Client: I'm interested in the surface that the binder covers on the target, the YfbM family protein from Undibacterium. It has a greasy centre of phenylalanines and a leucine, drawn from strands and a helix. Basic residues lie to one side and acidic ones to another, with the chain's first methionine close by. Here are the sequences.
Target: MGMSCFYLTLTQEKLDELKQHPGQVRQFIFAKNGGNDEAELFDLEKAWHGIQYLLNGATFGGDEPLGWAVFGDQEVSDDLGNGPARCLTAPQVAAVSAALQEMPASALAQRFDAAKMEKAQVYPEGMWITDGVQALNYLLEHYSHLQNFYANAAAHGKAVICFIS
Starting binder, 88 residues: MERERRRLRFRIKLFLRRLLQDLKKSGNYEAYREVVGFLFRFEASGDEVDVDAFERLARKVPSSIKDPELKEFYEELQEEIEEYRRSQ

Predicted complex (target, then binder):
């Protein structure tokens, strides 16, 4: 099964509302008229786990704010099928954006190690050894898109919700 | 950049991923494999959204959908696709 990590921007005010009514997060994400019509929408595709590993040295978590960049921080919903959605407040988004701007793609490239990533079971399993440099280039391309997503969100004072599906 | 195309592409991907979960739960492995194949090609097409290909897939699959929320999502997508076609 292929899994992607998806991101939506929202106002801090909308995020505060959803935190008080976590049952409404499902509608916000999936419904045509759930309140996401002005959201910036971003799909990190299958790069999420590789980027997490290269940024944080671990398959989950890490030091703030880079530890928030891929999976967010606080859980905000019930299980959506592959776990709950997580969120970042507008101040957290700004912090992530600033930290990503100081982490160039070349730094991630230097950390790429296919054997270590396979041993760590970085998703998708097998891709790192099989695809080699093409897997690295895939990660770096999506990393630049992630940097741009956060920069845009931060410039507009937005919060973020993210989830795996 | 066409915001409408990117939004429709995003929503189609969300729908297909939820459809895969539903098909797996219901044991409809023939449809499951067909949707997997379509999603692979759809993701490989860059920024394009081939609404005709999606609708051809969808004519085969809706009769298999068991989840009422997923049926509603599909109906919304039909409206969104019609809106997209009119804007072209």
């Amino acid at each position: 099964m292929g899994m992607s990590c998806f991101y939506l921007t929202l106002t801090q005010e909308k995020l505060d509302e959803l935190k008080q009514h976590p049952g409404q997060v499902r509608q916000f994400i999936f419904a045509k008229n759930g309140g996401n019509d002005e959201a910036e929408l971003f799909d990190l595709e299958k790069a999420w786990h590789g980027i997490q590993y290269l940024l944080n040295g671990a398959t989950f978590g890490g030091d703030e704010p880079l530890g928030w960049a891929v999976f967010g921080d606080q859980e905000v919903s019930d299980d959506l099928g592959n776990g709950p959605a997580r969120c970042l407040t507008a101040p957290q988004v700004a912090a992530v954006s600033a930290a990503l701007q100081e982490m160039p793609a070349s730094a991630l490239a230097q950390r790429f190690d296919a054997a270590k990533m396979e041993k760590a079971q970085v998703y998708p399993e097998g891709m790192w050894i099989t695809d080699g440099v093409q897997a690295l280039n895939y990660l770096l391309e999506h990393y630049s898109h992630l940097q741009n997503f956060y920069a845009n969100a931060a410039a507009h004072g937005k919060a973020v919700i993210c989830f795996i599906s | 950049m066409e915001r409408e195309r990117r939004r429709l592409r995003f929503r189609i991907k969300l729908f297909l991923r939820r459809l895969l979960q539903d098909l797996k739960k219901s044991g409809n492995y023939e449809a499951y494999r067909e949707v997997v194949g379509f999603l692979f090609r759809f993701e490989a097409s860059g920024d394009e959204v081939d609404v005709d290909a999606f609708e051809r897939l969808a004519r085969k699959v809706p009769s298999s959908i068991k989840d009422p929320e997923l049926k509603e999502f599909y109906e919304e997508l039909q409206e969104e696709i019609e809106e997209y076609r009119r804007s072209q």

Consultant: One caution covers everything that follows: the structures are models, and each verdict comes from predicted interface scores, not measured affinities. In the starting model, the binder's helix 1 crosses the greasy centre, helix 4 runs past the target's R26, F30 and K32, and helix 2 sits near M1.

Client: Start with Y32F+E76Q+E80D. Y32, on helix 2, only grazes the target's M1. On helix 4, E76 hydrogen-bonds to the backbone of K32 and lies against it, and E80 also rests on K32. Is this a neutral change as far as predicted binding goes?

Consultant: No, it's predicted to be detrimental, so the starting design remains the incumbent. F32 still only grazes M1. Q76 keeps the hydrogen bond and also touches A31, while D80 forms a salt bridge with K32. Elsewhere, the binder's E79 loses its own salt bridge to K32. One possible reason is that glutamine brings no negative charge to a basic spot, but the three swaps can't be separated.

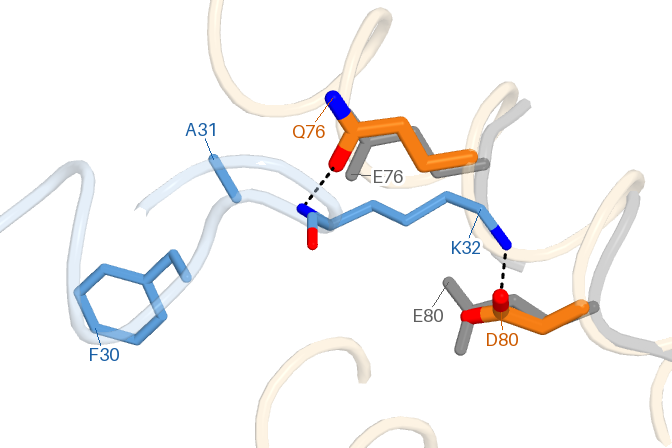
Close-up of E76Q and E80D near the target's F30, A31 and K32, with old side chains in gray, new ones in orange and target residues in blue. Each close-up shows one of several predicted models, with close polar atoms joined by dashes; some don't hold up in repeat predictions, and the text doesn't count them.

Client: Next, K13Y+F73I. K13, on helix 1, contacts the target's D43 and forms a salt bridge with it. F73, on helix 4, stacks against F30. Is this mutant predicted to be a stronger binder?

Consultant: No, it's predicted to be much weaker, and the incumbent stays. The model can't place either new side chain reliably, so there are no new contacts to read. Tyrosine has no positive charge to offer D43, which may be part of the problem, but F73I changed at the same time.

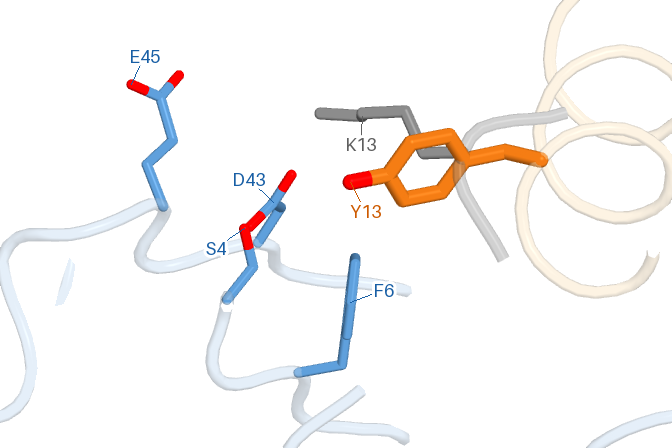
Close-up of K13Y beside the target's S4, F6, D43 and E45.

Client: What about R3K+K13Y? R3, near the start of helix 1, hydrogen-bonds to the backbone of the target's D37 and A39. K13 has the D43 salt bridge, as before. Is this mutant predicted to strengthen or weaken binding?

Consultant: Predicted to weaken it, by a large margin, so the incumbent is unchanged. Again, neither new side chain gets a trustworthy position. R3K at least keeps its positive charge, whereas K13Y gives one up facing D43. That makes K13Y the likelier culprit, though this pair doesn't isolate it.

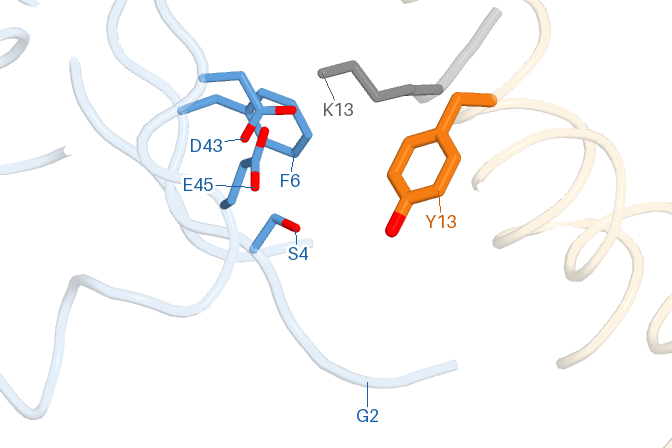
Close-up of K13Y beside the target's G2, S4, F6, D43 and E45.

Client: Now a single swap, R18P. R18, on helix 1, lies against the target's F30 but is also close to R26, another positive charge. Pick the right word for the mutant's predicted binding: stronger or weaker?

Consultant: Stronger, by prediction, so R18P is carried forward in the new incumbent. P18 still rests on F30. Nearby, the binder's K13 gains a hydrogen bond to S4 and contact with F6, while R7 loses its contacts with N36. The likely gain is relief from the repulsion between R18 and R26. Proline is usually awkward within a helix, yet the predictions tolerate it here.

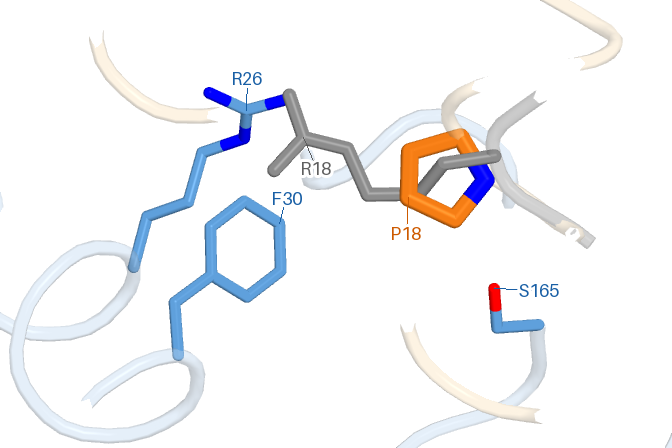
Close-up of R18P beside the target's R26, F30 and S165.

Client: On that background, K13Y+R17Q+V36F. K13 now touches the target's S4, F6 and D43. R17, further along helix 1, hydrogen-bonds to the backbone of G2 and touches S165. V36, on helix 2, sits against M1. Quick question: is this mutant predicted to bind the target better?

Consultant: No, it's predicted to bind far worse, and the incumbent stays. None of the three new side chains has a dependable position. Two positive charges disappear at once, including the one facing D43, which may explain much of the loss. The share due to V36F is unknown.

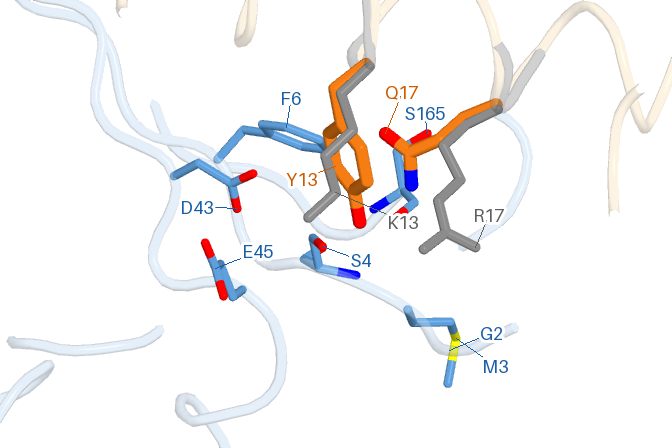
Close-up of K13Y and R17Q, laid onto the earlier design's pose, near the target's G2, M3, S4, F6, D43, E45 and S165.

Client: Then R17L+L39W+E76Y. R17 has the same contacts with G2 and S165, L39 on helix 2 touches the target's M1, and E76 hydrogen-bonds to the backbone of K32. Is this a neutral change for predicted binding?

Consultant: No, it's predicted to be strongly detrimental, so the incumbent holds. L17 keeps S165 but loses the hydrogen bond to G2. W39 still meets M1, and Y76 lies against A31 and K32 without the old hydrogen bond. The binder's L14 gains contact with F6 and F30, but that doesn't rescue the mutant. Losing charged, hydrogen-bonding side chains at 17 and 76 is a plausible cause.

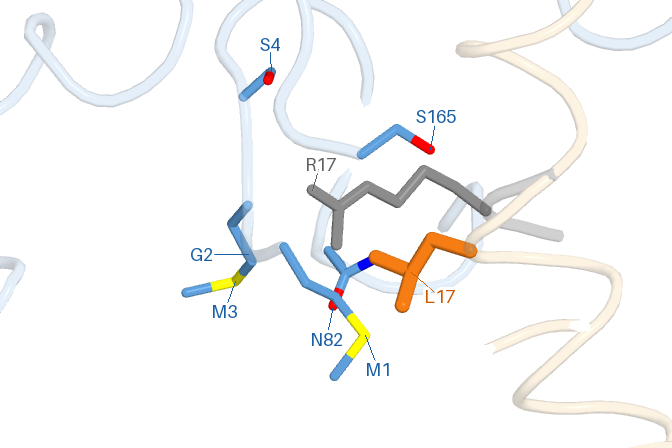
Close-up of R17L near the target's M1, G2, M3, S4, N82 and S165.

Client: Consider R7I+L39S. R7, on helix 1, hydrogen-bonds to the backbone of the target's A39 and touches L41. L39 sits against M1. Is this mutant predicted to be a stronger binder?

Consultant: No, it's predicted to bind about as well, so it isn't adopted. I7 keeps L41 but gives up the hydrogen bond, and S39 still touches M1. The surviving contacts may explain the small effect, although two opposing effects could also cancel.

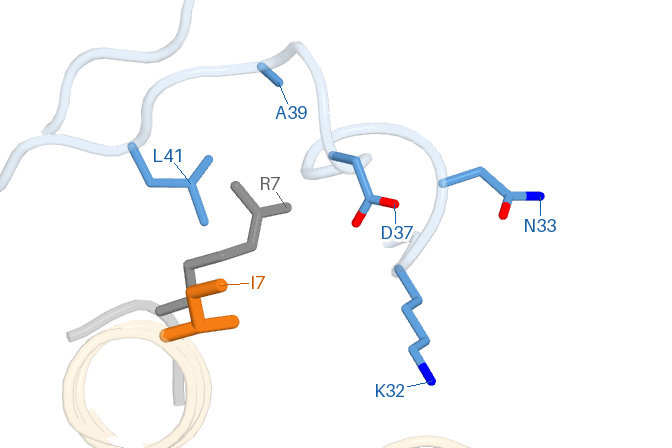
Close-up of R7I near the target's K32, N33, D37, A39 and L41.

Client: F10I+F40D next. F10, on helix 1, lies against the target's F6, L41, F42 and D43. F40, on helix 2, makes only slight contact with M1. Is the pair predicted to strengthen or weaken binding?

Consultant: Predicted to strengthen it, so both swaps enter the new incumbent. I10 touches the same four residues as F10 did. D40 gains a hydrogen bond to the backbone of M1 and sits closer against it. A polar side chain can make that bond where phenylalanine's can't, so F40D may well contribute, but the pair was never split.

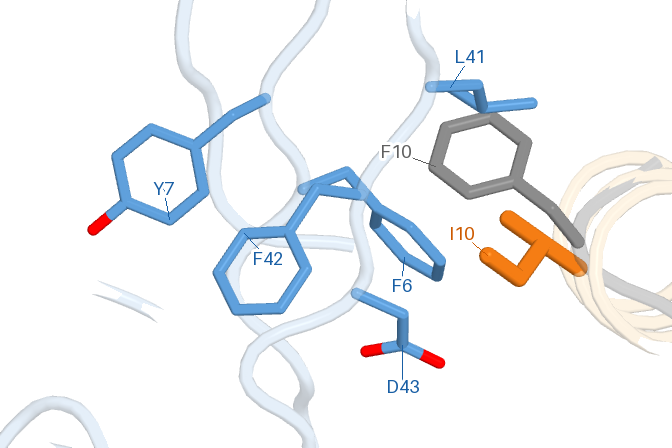
Close-up of F10I near the target's F6, Y7, L41, F42 and D43.

Client: Now L14I alone. L14, on helix 1, touches the target's F6 and F163. Pick the right word for its predicted binding: stronger or weaker?

Consultant: Neither; it's predicted to be about equal, and the incumbent keeps L14. I14 holds F6 and F163 and adds F30. The binder's R7 also gains a salt bridge with E38, while K13 loses its hydrogen bond to S4. Leucine and isoleucine are similar in size and greasiness, which fits a level result.

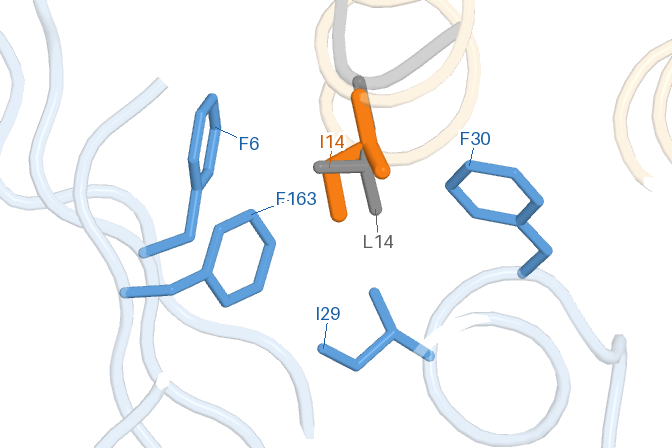
Close-up of L14I near the target's F6, I29, F30 and F163.

Client: R3H+R7Q, then. In this incumbent, R3 has no lasting contact with the target, and R7 hydrogen-bonds to the backbone of K32. Quick question: is this mutant predicted to bind better?

Consultant: No, predicted binding stays about the same, so the incumbent is kept. H3 and Q7 both hydrogen-bond to the target's E40, and Q7 also reaches L41 and its backbone. One set of polar contacts seems to replace another with no net gain.

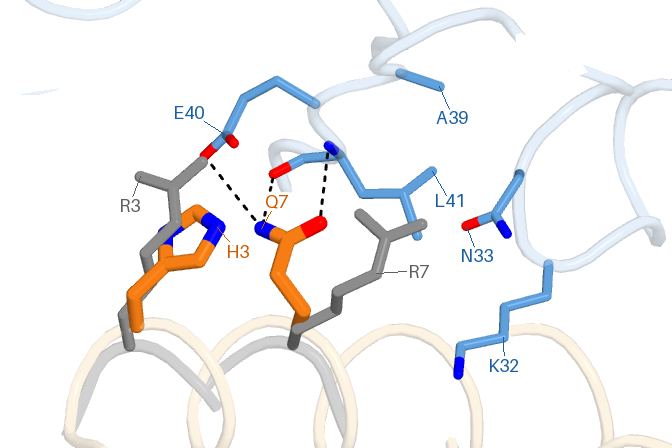
Close-up of R3H and R7Q near the target's K32, N33, A39, E40 and L41.

Client: K13Q+R17A+L20E. K13 has its salt bridge with the target's D43, plus S4 and F6. R17 has the G2 backbone and S165, and L20, also on helix 1, sits against M1. Is this a neutral change for predicted binding?

Consultant: No, it's predicted to be strongly detrimental, and the incumbent stays. Q13 only brushes D43, A17 keeps S165 but not the hydrogen bond, and E20 hardly meets M1. The loss of positive charge at 13 and 17 probably matters, but L20E also removes a greasy contact, and the three can't be ranked.

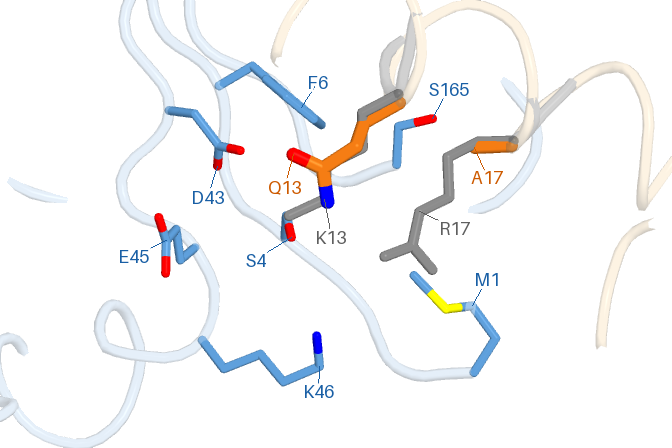
Close-up of K13Q and R17A near the target's M1, S4, F6, D43, E45, K46 and S165.

Client: E76D by itself. E76 hydrogen-bonds to the backbone of the target's K32. Is this mutant predicted to be a stronger binder?

Consultant: No, it's predicted to bind about as well, so it isn't adopted here. D76 is shorter and makes only slight contact with A31 and K32, and R7 loses its hydrogen bond to the K32 backbone. The negative charge remains, which may be why so little changes.

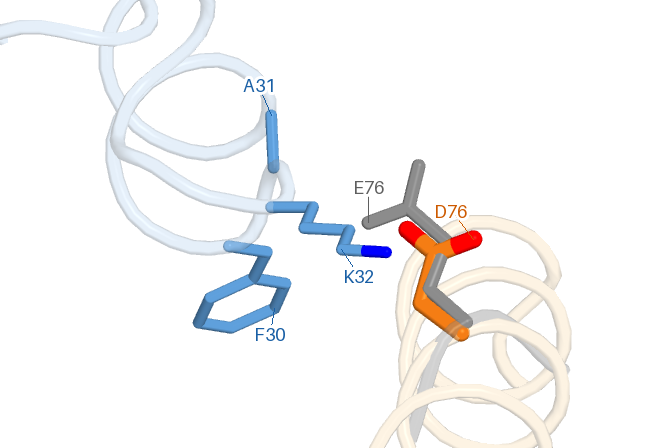
Close-up of E76D near the target's F30, A31 and K32.

Client: Now L14I+P18F+E76D together. L14 touches the target's F6 and F163, P18 rests on F30, and E76 bonds to the K32 backbone. Is the trio predicted to strengthen or weaken binding?

Consultant: Predicted to strengthen it, so all three swaps join the new incumbent. F18 reaches F30, L80 and F163, I14 keeps its two contacts, and D76 lies against K32. R7 gains a salt bridge with E38. L14I and E76D were each about neutral alone on this same background, so the larger, aromatic F18 is the likeliest source. It wasn't tried alone, though, and the swaps may work jointly.

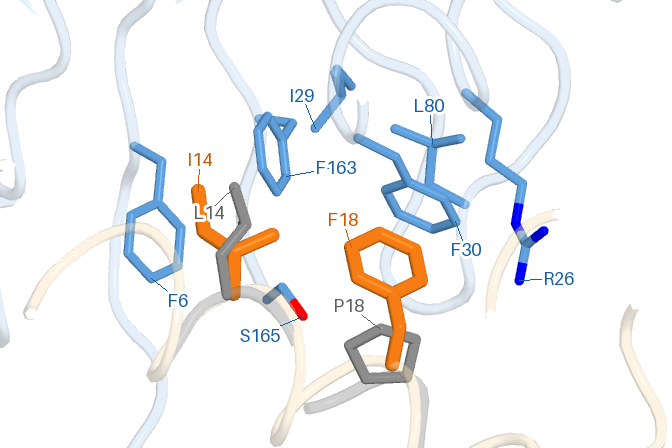
Close-up of L14I and P18F near the target's F6, R26, I29, F30, L80, F163 and S165.

Client: R3H alone on that background. R3 now forms a salt bridge with the target's E40. Pick the right word for predicted binding: stronger or weaker?

Consultant: Neither; it's predicted to be about equal, and R3 stays in the incumbent. H3 makes only slight contact with E38 and E40. The salt bridge seems to add little, perhaps because it is exposed to water.

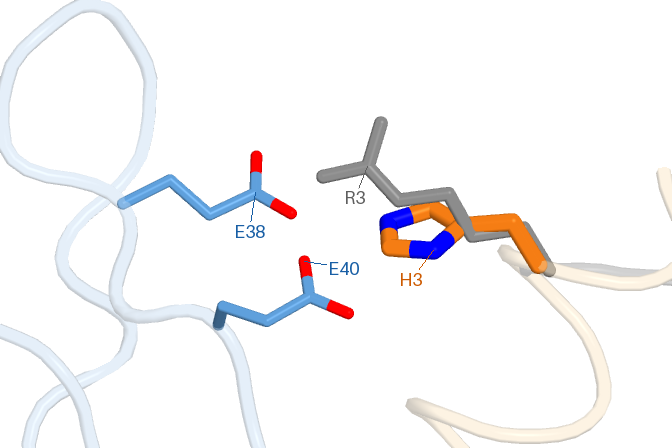
Close-up of R3H near the target's E38 and E40.

Client: And R3H+R7Q+E69Q? R3 pairs with E40. R7 pairs with E38, touches L41 and bonds to the backbone of K32 and A39. E69, on helix 4, forms a salt bridge with the target's R26 and touches F30. Quick question: is this mutant predicted to bind better?

Consultant: No, predicted binding stays about the same, and the incumbent stands. H3 and Q7 hydrogen-bond to E40, with Q7 also reaching L41 and its backbone. Q69 keeps a hydrogen bond to R26 and its contact with F30, adding Q27. Polar replacements that can still hydrogen-bond may be enough here.

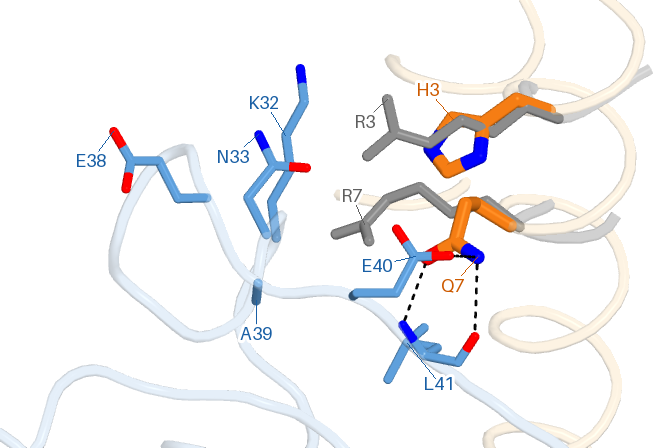
Close-up of R3H and R7Q near the target's K32, N33, E38, A39, E40 and L41.

Client: So which design comes out on top, and how does it compare with the start?

Consultant: The mutant that brought in L14I+P18F+E76D, on top of F10I+F40D, is the overall best. It is predicted to be far better than the starting design, with a confidently modelled interface.
Final binder: MERERRRLRIRIKIFLRFLLQDLKKSGNYEAYREVVGFLDRFEASGDEVDVDAFERLARKVPSSIKDPELKEFYEDLQEEIEEYRRSQ

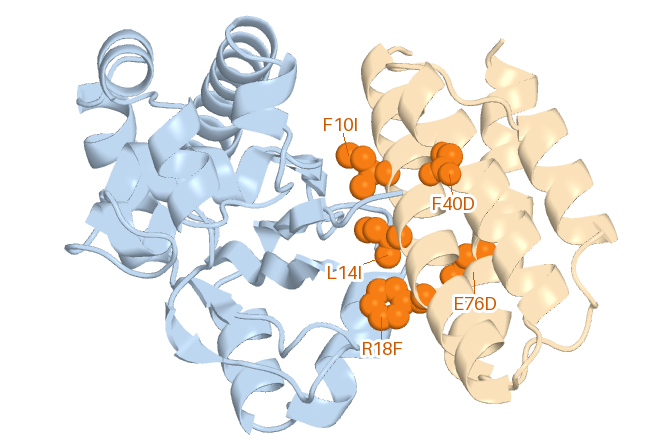
The whole final complex, with the target in pale blue, the binder in pale orange and the side chains that differ from the start as orange spheres.

Client: What does this target want from a binder?

Consultant: The predictions favor a greasy stripe on helix 1. Positions 10 and 14 suit aliphatic side chains against the target's F6, with L41 and F42 near 10 and F163 near 14. Position 18 favors an uncharged side chain on F30: proline beats arginine there, and phenylalanine is probably better still. On helix 4, L70 and F73 add to the cover over F30.

Around that stripe, charge should complement the target. Keep a lysine at 13 for D43 and S4, since every mutant that lost it is predicted to be far worse, though always alongside other swaps. Arginine at 17, bonding to the G2 backbone, looks similarly valuable, with the same doubt. On helix 4, acids suit the basic side: E79, E80 and E83 near K32, and E69 near R26, where glutamine seems tolerated. At 76, aspartate does as well as glutamate, while glutamine and tyrosine appear only in losing groups.

Near M1, greasy residues at 20 and 36 are reasonable, and aspartate at 40 offers a hydrogen bond. Position 39 seems forgiving, as serine there came with no predicted loss. Positions 3 and 7 also tolerate change, so they are poor places to look for large gains.

What to avoid is a positive charge at 18 facing R26, tyrosine at 13, and stripping the positive charges from 13 and 17. Whether any of these designs really binds remains to be tested.